# Tuning a minibinder against a bacterial metallopeptidase family protein

The target was a bacterial metallopeptidase family protein.

Target sequence: MEPVVERERFEQLVRRALEQLPEEIAQRMSNIDVEVQDAPSASQLGSTGVPPGATLLGLYQGVPLTRRTSSYQLVPPDRIIIFQRPLERLARDEEDLAERVRATVIHEVAHHFGISDRRLREIEAQRRQER

Starting binder: GNYRVRIKPLSFEQEGLDITPKGEITITDEDGNKEIFPIDATLHFDTDELKEEHAEYLREELKRNAQ

The predicted pose of the binder on its target:
């Protein structure tokens, strides 16, 4: 049975994932909004949609400055969006849900900042292992 | 309002059954003005075969986009 949780509980899992970010990544988060949605919207899926046999778990969206606006335009924060229902459908139980949420959050943040999956595995291994 | 969102891949990473494409969203307004936003996404595939099929598609897209 899929672990369906209340929005507040899911948001708590996301916050805990953010608190577990490696320090070199965490210090870069000051201008990024993190939010939760039930499912991707039609506009987020775009005209091409999600590939067959795939599920969209998370999305990072930057907002660059436009050349059409004046110099007084403020740069809005980037957005990370975590999709609750897709993750619940993949998870076996709440413990697995928490781990999948953590993995999705860390990967979206790390990939945005150019940290490879290999580097992430090295960081995670160091945090688990002592010398 | 009246805009379109399209993701154009520029690179991707893969791990297990996941592909994380990086790319750009292009938003076009009524006057034809475009804003381009960096974006990436996390896609989870049901099987390794489907994931590898999409990875090959992305490789071909990246070749076409490169000069």
């Amino acid at each position: 049975m899929e672990p369906v949780v209340e929005r507040e509980r899911f948001e708590q899992l996301v916050r805990r994932a953010l608190e577990q970010l490696p320090e070199e990544i965490a210090q870069r988060m000051s201008n990024i909004d993190v939010e939760v949605q039930d499912a991707p919207s039609a506009s987020q899926l775009g005209s091409t949609g999600v590939p067959p046999g795939a599920t969209l778990l998370g999305l990072y969206q930057g907002v660059p400055l436009t050349r059409r606006t004046s110099s007084y335009q403020l740069v809005p924060p980037d957005r990370i969006i975590i999709f609750q229902r897709p993750l619940e459908r993949l998870a076996r139980d709440e413990e697995d849900l928490a781990e999948r949420v953590r993995a999705t959050v860390i990967h979206e943040v790390a990939h945005h900042f150019g940290i490879s999956d290999r580097r992430l595995r090295e960081i995670e291994a160091q945090r688990r292992q002592e010398r | 309002g009246n805009y379109r969102v399209r993701i154009k891949p520029l690179s991707f990473e893969q791990e297990g059954l996941d592909i994380t494409p990086k790319g750009e969203i292009t938003i076009t307004d009524e006057d034809g003005n475009k804003e381009i936003f960096p974006i990436d996404a996390t896609l989870h595939f049901d099987t390794d075969e489907l994931k590898e099929e999409h990875a090959e598609y992305l490789r071909e897209e990246l070749k076409r986009n490169a000069q």

Nothing was measured experimentally; all structures and outcomes here are computational predictions.

## 1. N33D

Binder Asn33, in strand 3, had no steady contact with the target. With N33D, computed binding was essentially unchanged, and the starting design remained the reference. The aspartate found no partner either, which probably explains why its charge mattered little.

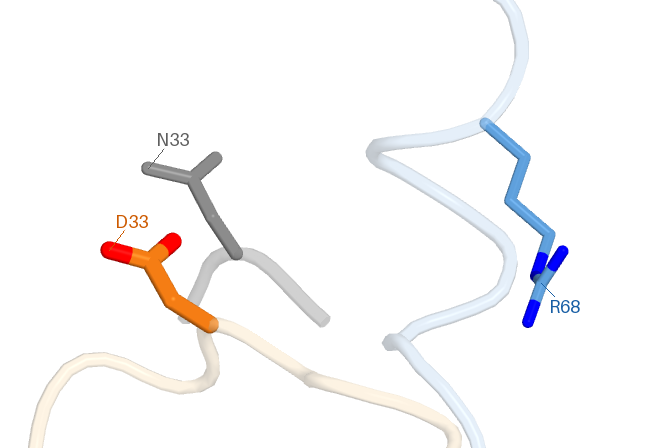
N33D and target Arg68, with the old side chain gray, the new one orange and the target blue. Dashes in these pictures mark polar contacts in a single prediction; the discussion ignores those that don't recur across predictions.

## 2. E13D, P38E, H44Y

Binder Glu13 lay near the like-charged target Asp117. In strand 3, Pro38 and His44 made backbone hydrogen bonds to target Gly62 and Thr55, respectively, and His44 also rested against target Leu57 and Leu90. The calculation disfavored this candidate, and it was dropped. It had no reliable pose, and no single substitution could be blamed.

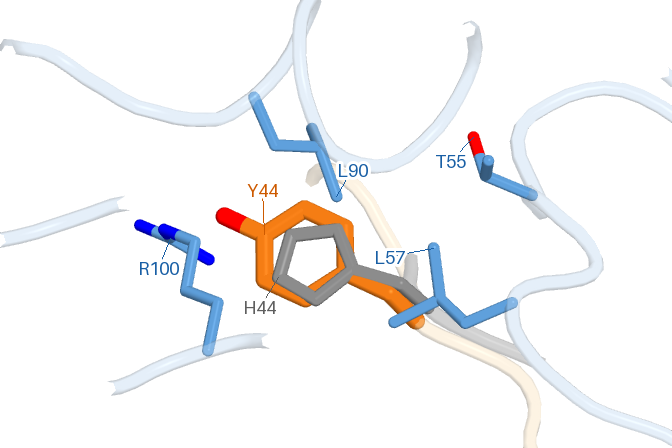
H44Y with target Thr55, Leu57, Leu90 and Arg100.

## 3. T20Y

Binder Thr20, in strand 2, touched His111 on a target helix. Computed binding went up, and T20Y entered the reference. The tyrosine reached target His107 as well as His111, suggesting that a larger side chain covered this helix better. Binder Glu13 also gained contact with target His111, while binder Glu15 lost its salt bridge to target Arg121.

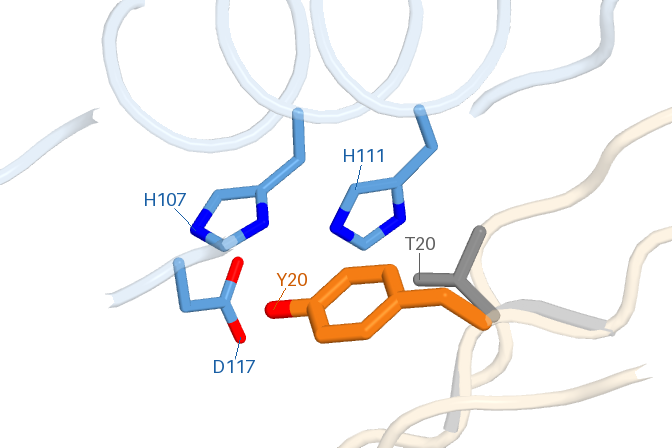
T20Y with target His107, His111 and Asp117.

## 4. I36S

Binder Ile36, in strand 3, only grazed target Pro64 and Leu65. The calculation showed no real preference, so the reference stood. Serine grazed the same residues, implying that the larger hydrophobic side chain had contributed little.

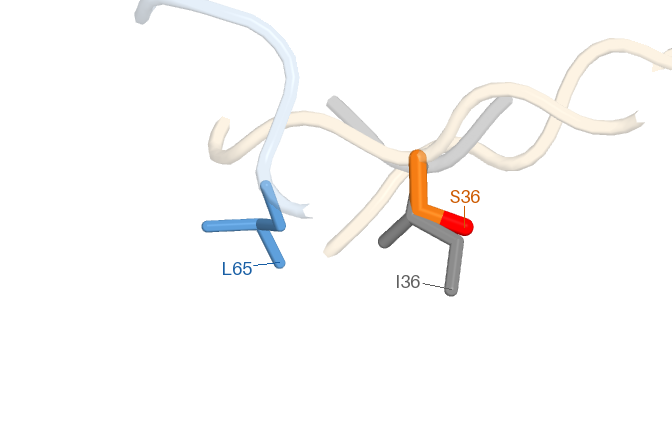
I36S with target Leu65.

## 5. F45I

Binder Phe45, at the end of strand 3, lay against target Pro51 and Ala54. Computed binding went down sharply, and phenylalanine stayed. The model could not place the candidate reliably. Aromatic rings stack well on proline, and the shorter, branched isoleucine probably could not supply that flat surface.

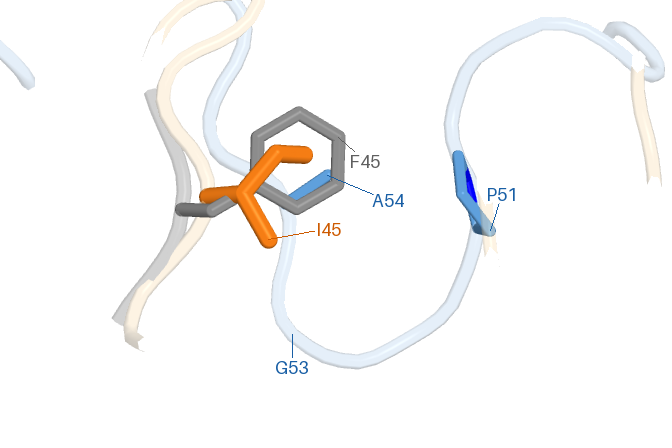
F45I with target Pro51, Gly53 and Ala54.

## 6. P38Y

Binder Pro38 both touched target Gly62 and hydrogen-bonded to its backbone. P38Y left computed binding about level and was not kept. Tyrosine lost the packing but preserved the hydrogen bond, so the backbone may matter more here than the side chain.

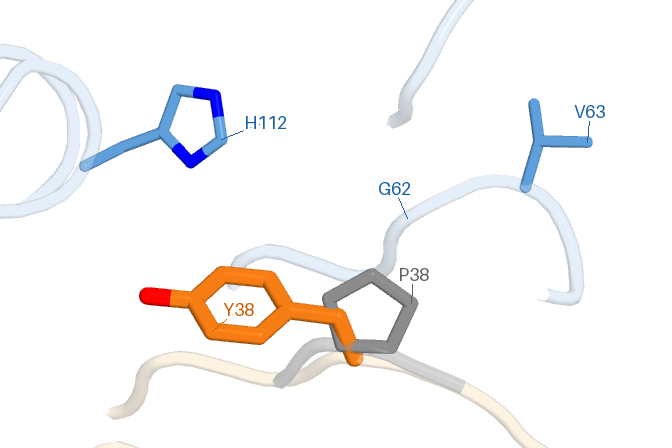
P38Y with target Gly62, Val63 and His112.

## 7. D40I

Binder Asp40, in strand 3, paired with the backbone of target Tyr60 and leaned against that residue. D40I was favored by the calculation and carried forward. Isoleucine kept those contacts and added target His111 and His112, although binder Lys22 lost a hydrogen bond to the target backbone. The gain may reflect added packing or the removal of a negative charge, which in the starting design had sat near target Glu108.

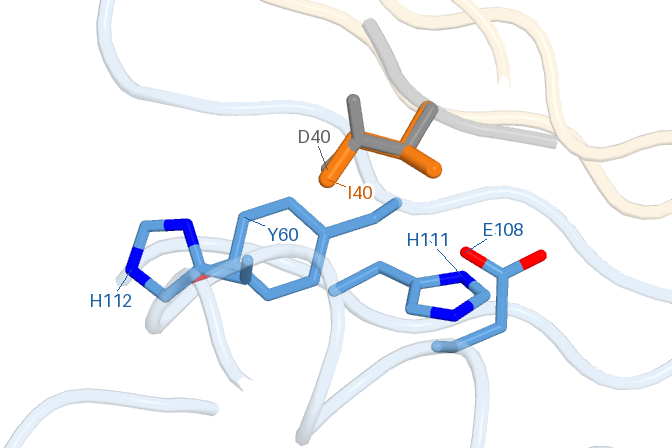
D40I with target Tyr60, Glu108, His111 and His112.

## 8. I7E, I39L, H44N

Binder Ile7, in strand 1, made a backbone hydrogen bond to target Ser47 and touched Thr48 beside it. Binder Ile39 met target Leu59, and binder His44 met target Leu57 and Leu90. This candidate was strongly disfavored and discarded. No dependable pose emerged. The smaller asparagine may have covered the leucines poorly, but its effect was not isolated.

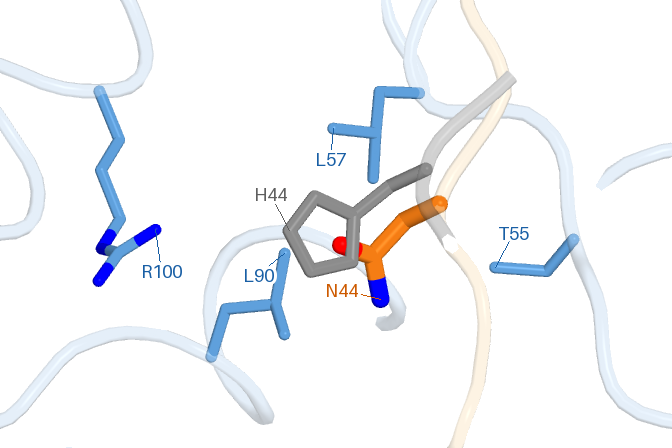
H44N with target Thr55, Leu57, Leu90 and Arg100.

## 9. I25N

Binder Ile25, in strand 2, rested on target Ser47. Computed binding fell steeply, leaving the reference as it was. The complex could not be modelled with confidence, which so modest a contact hardly explains. Isoleucine suits strands and hydrophobic cores, so asparagine may have unsettled the binder's own fold.

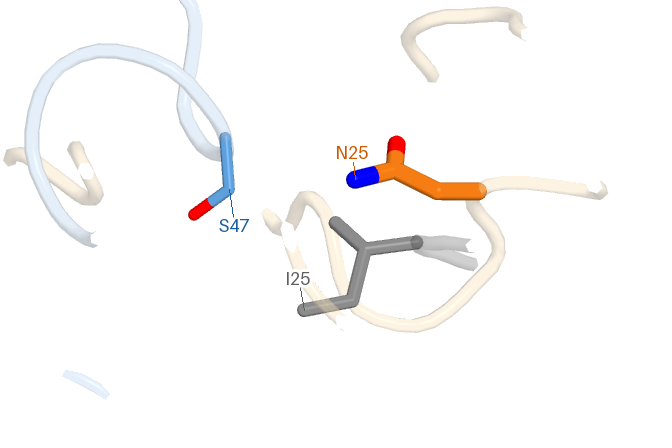
I25N overlaid on the reference pose, with target Ser47.

## 10. P38S, I39M, L43H

Along binder strand 3, Pro38 touched target Gly62 and Leu65, Ile39 touched target Leu59, and Leu43 touched target Leu56. The calculation heavily disfavored the combination, and none of it was kept.

Binder Ser38 retained only its backbone bond, while Met39 added contact with target Thr48. Binder His43 left target Leu56 for Val50 and Pro51 and hydrogen-bonded to the target's Thr48 backbone. A polar ring in this hydrophobic patch may have been costly, though the other substitutions could share the blame.

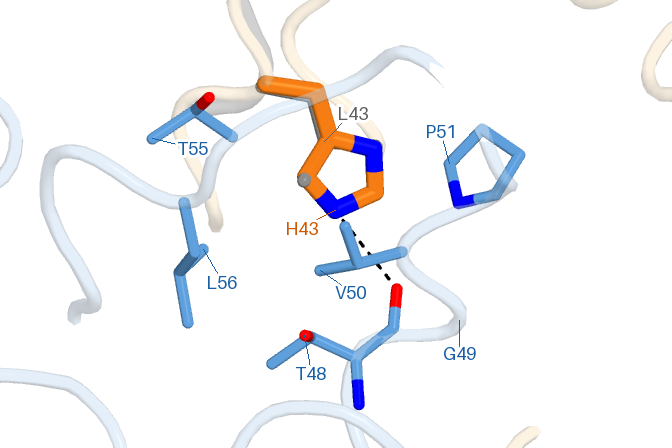
L43H with target Thr48, Val50, Pro51 and Leu56.

## 11. I7K, I40G, L43F

Binder Ile7 contacted target Ser47 and Thr48; binder Ile40 covered target Tyr60, His111 and His112; and binder Leu43 met target Leu56. Computed binding rose, making this candidate the reference.

Binder Phe43 held target Leu56 and spread across Thr48, Val50 and Pro51. Binder Lys7 merely touched target Ser47, and Gly40 kept only its backbone bond to target Tyr60. The phenyl ring's broad nonpolar contact is a plausible but unisolated source of the gain. That glycine was tolerated also suggests that D40I had helped partly by removing aspartate.

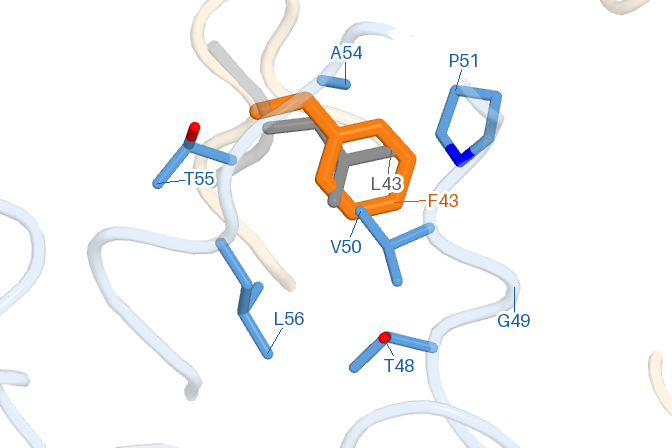
L43F with target Thr48, Val50, Pro51 and Leu56.

## 12. P38Y, I39L, H44N

Binder Pro38 sat against target Gly62 and Leu65, Ile39 against target Leu59, and His44 against target Leu57 and Leu90. A large drop in computed binding ruled the candidate out. Its placement was uncertain. Because P38Y alone had been neutral earlier, suspicion fell on I39L, H44N or both, a pair shared with candidate 8.

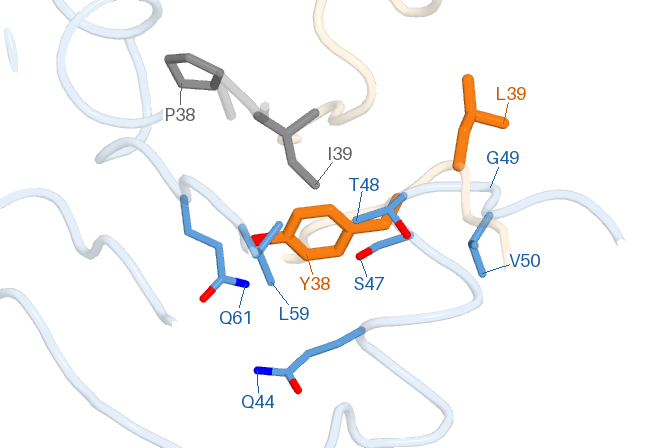
P38Y and I39L overlaid on the reference pose, with target residues including Thr48, Leu59 and Gln61.

## 13. E15K, Y20F, K22R

Binder Glu15, in strand 1, hydrogen-bonded to target His107 near the like-charged Asp117. Binder Tyr20 covered target His107 and His111, and binder Lys22 again bonded to the latter's backbone. Computed binding hardly moved, and the reference was retained.

Binder Lys15 formed a salt bridge with target Glu124 but approached the positive Arg128. Binder Phe20 touched only target His107, while binder Arg22 kept the hydrogen bond and packed against target His111. These gains and losses may have cancelled.

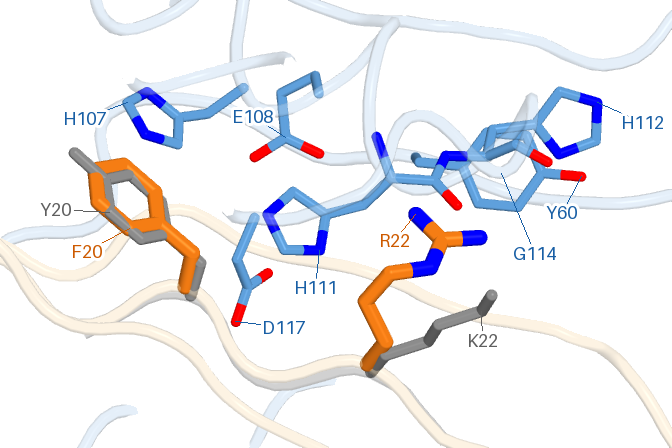
K22R and Y20F with target His107, His111 and His112.

## 14. K7N, F43T, H44T

Binder Lys7 touched target Ser47, Phe43 covered the patch around target Val50 and Leu56, and His44 lay on target Leu57 and Leu90. Strongly disfavored by the calculation, the candidate was set aside. It yielded no trustworthy pose. Threonine suits strands but was perhaps too small for these surfaces; the individual effects remained unresolved.

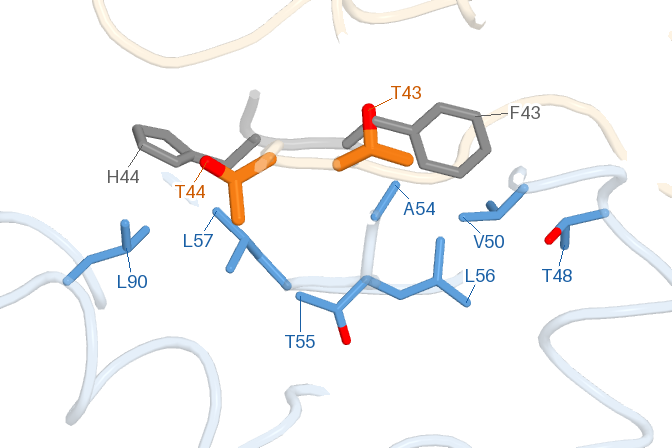
H44T and F43T with target Val50, Leu56, Leu57 and Leu90.

## 15. F43K

Binder Phe43 nestled against target Thr48, Val50, Pro51 and Leu56. F43K sent computed binding far down and was rejected. The model found no convincing arrangement, probably because lysine removed the ring and brought a charge into a largely nonpolar site. This fitted the losses in candidates carrying histidine or threonine here.

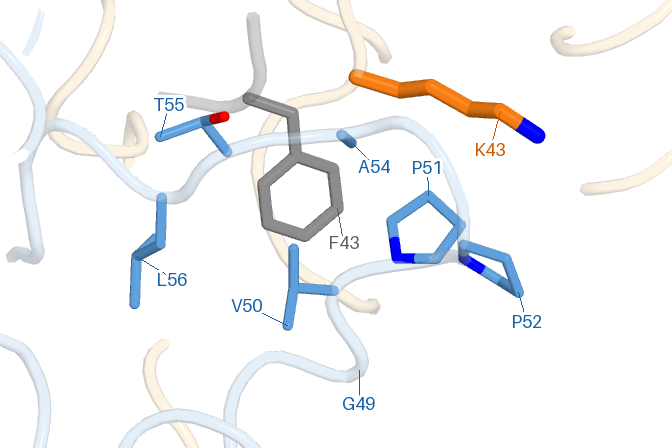
F43K overlaid on the reference pose, with target Val50, Pro51 and Leu56.

## 16. E15H, G23Y, H54F

Binder Glu15 hydrogen-bonded to target His107 near Asp117. Binder Gly23, in strand 2, had no steady target contact, and His54, in the binder's helix, touched target Pro51. The calculation favored this candidate, which became the reference.

Binder His15 packed against target His107, Tyr23 brushed target Thr48, and Phe54 stayed on target Pro51. Binder Lys22 also gained a hydrogen bond to the backbone of target His112. Less charge repulsion and a more hydrophobic partner for the proline may have helped, but no substitution was tested alone.

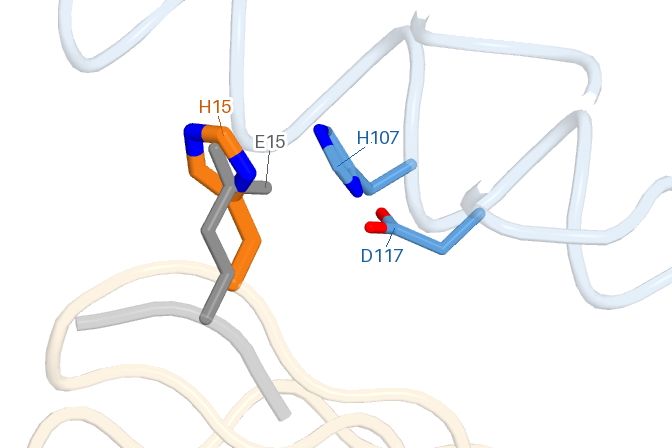
E15H with target His107 and Asp117.

## 17. Y20R

Binder Tyr20 lay across target His107 and His111. Computed binding stayed about the same, so tyrosine remained. Arginine still touched His107, made a backbone-mediated hydrogen bond with His111 and formed a salt bridge with target Asp117. Binder Thr42, however, lost packing on target Gly58 and a hydrogen bond to target Glu108, possibly offsetting the new interactions.

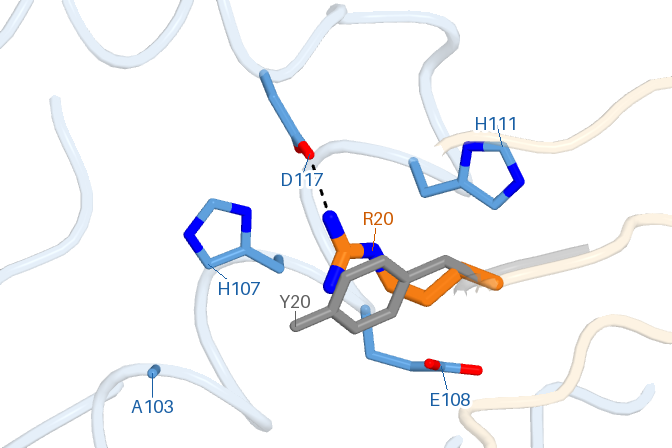
Y20R with target His107, His111 and Asp117.

## What the predictions favor at this target

Candidate 16 was best overall, with computed binding far above the start. It carried I7K, E15H, T20Y, G23Y, D40G (by way of isoleucine), L43F and H54F, and its interface was predicted with confidence.

Final binder: GNYRVRKKPLSFEQHGLDIYPKYEITITDEDGNKEIFPIGATFHFDTDELKEEFAEYLREELKRNAQ

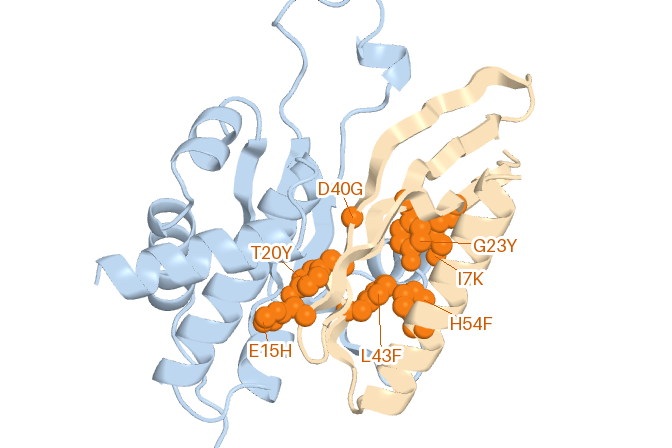
The final complex, with the target pale blue, the binder pale orange and side chains that differ from the start as orange spheres.

The modelled interface rested on strand pairing. Binder residues 38, 40, 42, 44 and 46 made backbone hydrogen bonds along the target from Gly62 to Gly53, and binder Thr42 also bonded to target Glu108.

Around that framework, the predictions favor phenylalanine at binder positions 43 and 45, covering the nonpolar patch around target Pro51, which binder Phe54 also touched. Position 20 appears to need enough length to reach target His107, as tyrosine, phenylalanine and arginine all did. At position 40, near target Glu108, an uncharged residue is favored, and bulk seems optional.

The predictions argue against polar or charged residues at binder position 43, losing the ring at 45, and asparagine at 25. They also support keeping binder Ile39 and His44 against the target's leucines, more tentatively, since every candidate that changed them fared worse but carried other substitutions too. New salt bridges from positions 15 and 20 brought no net computed gain.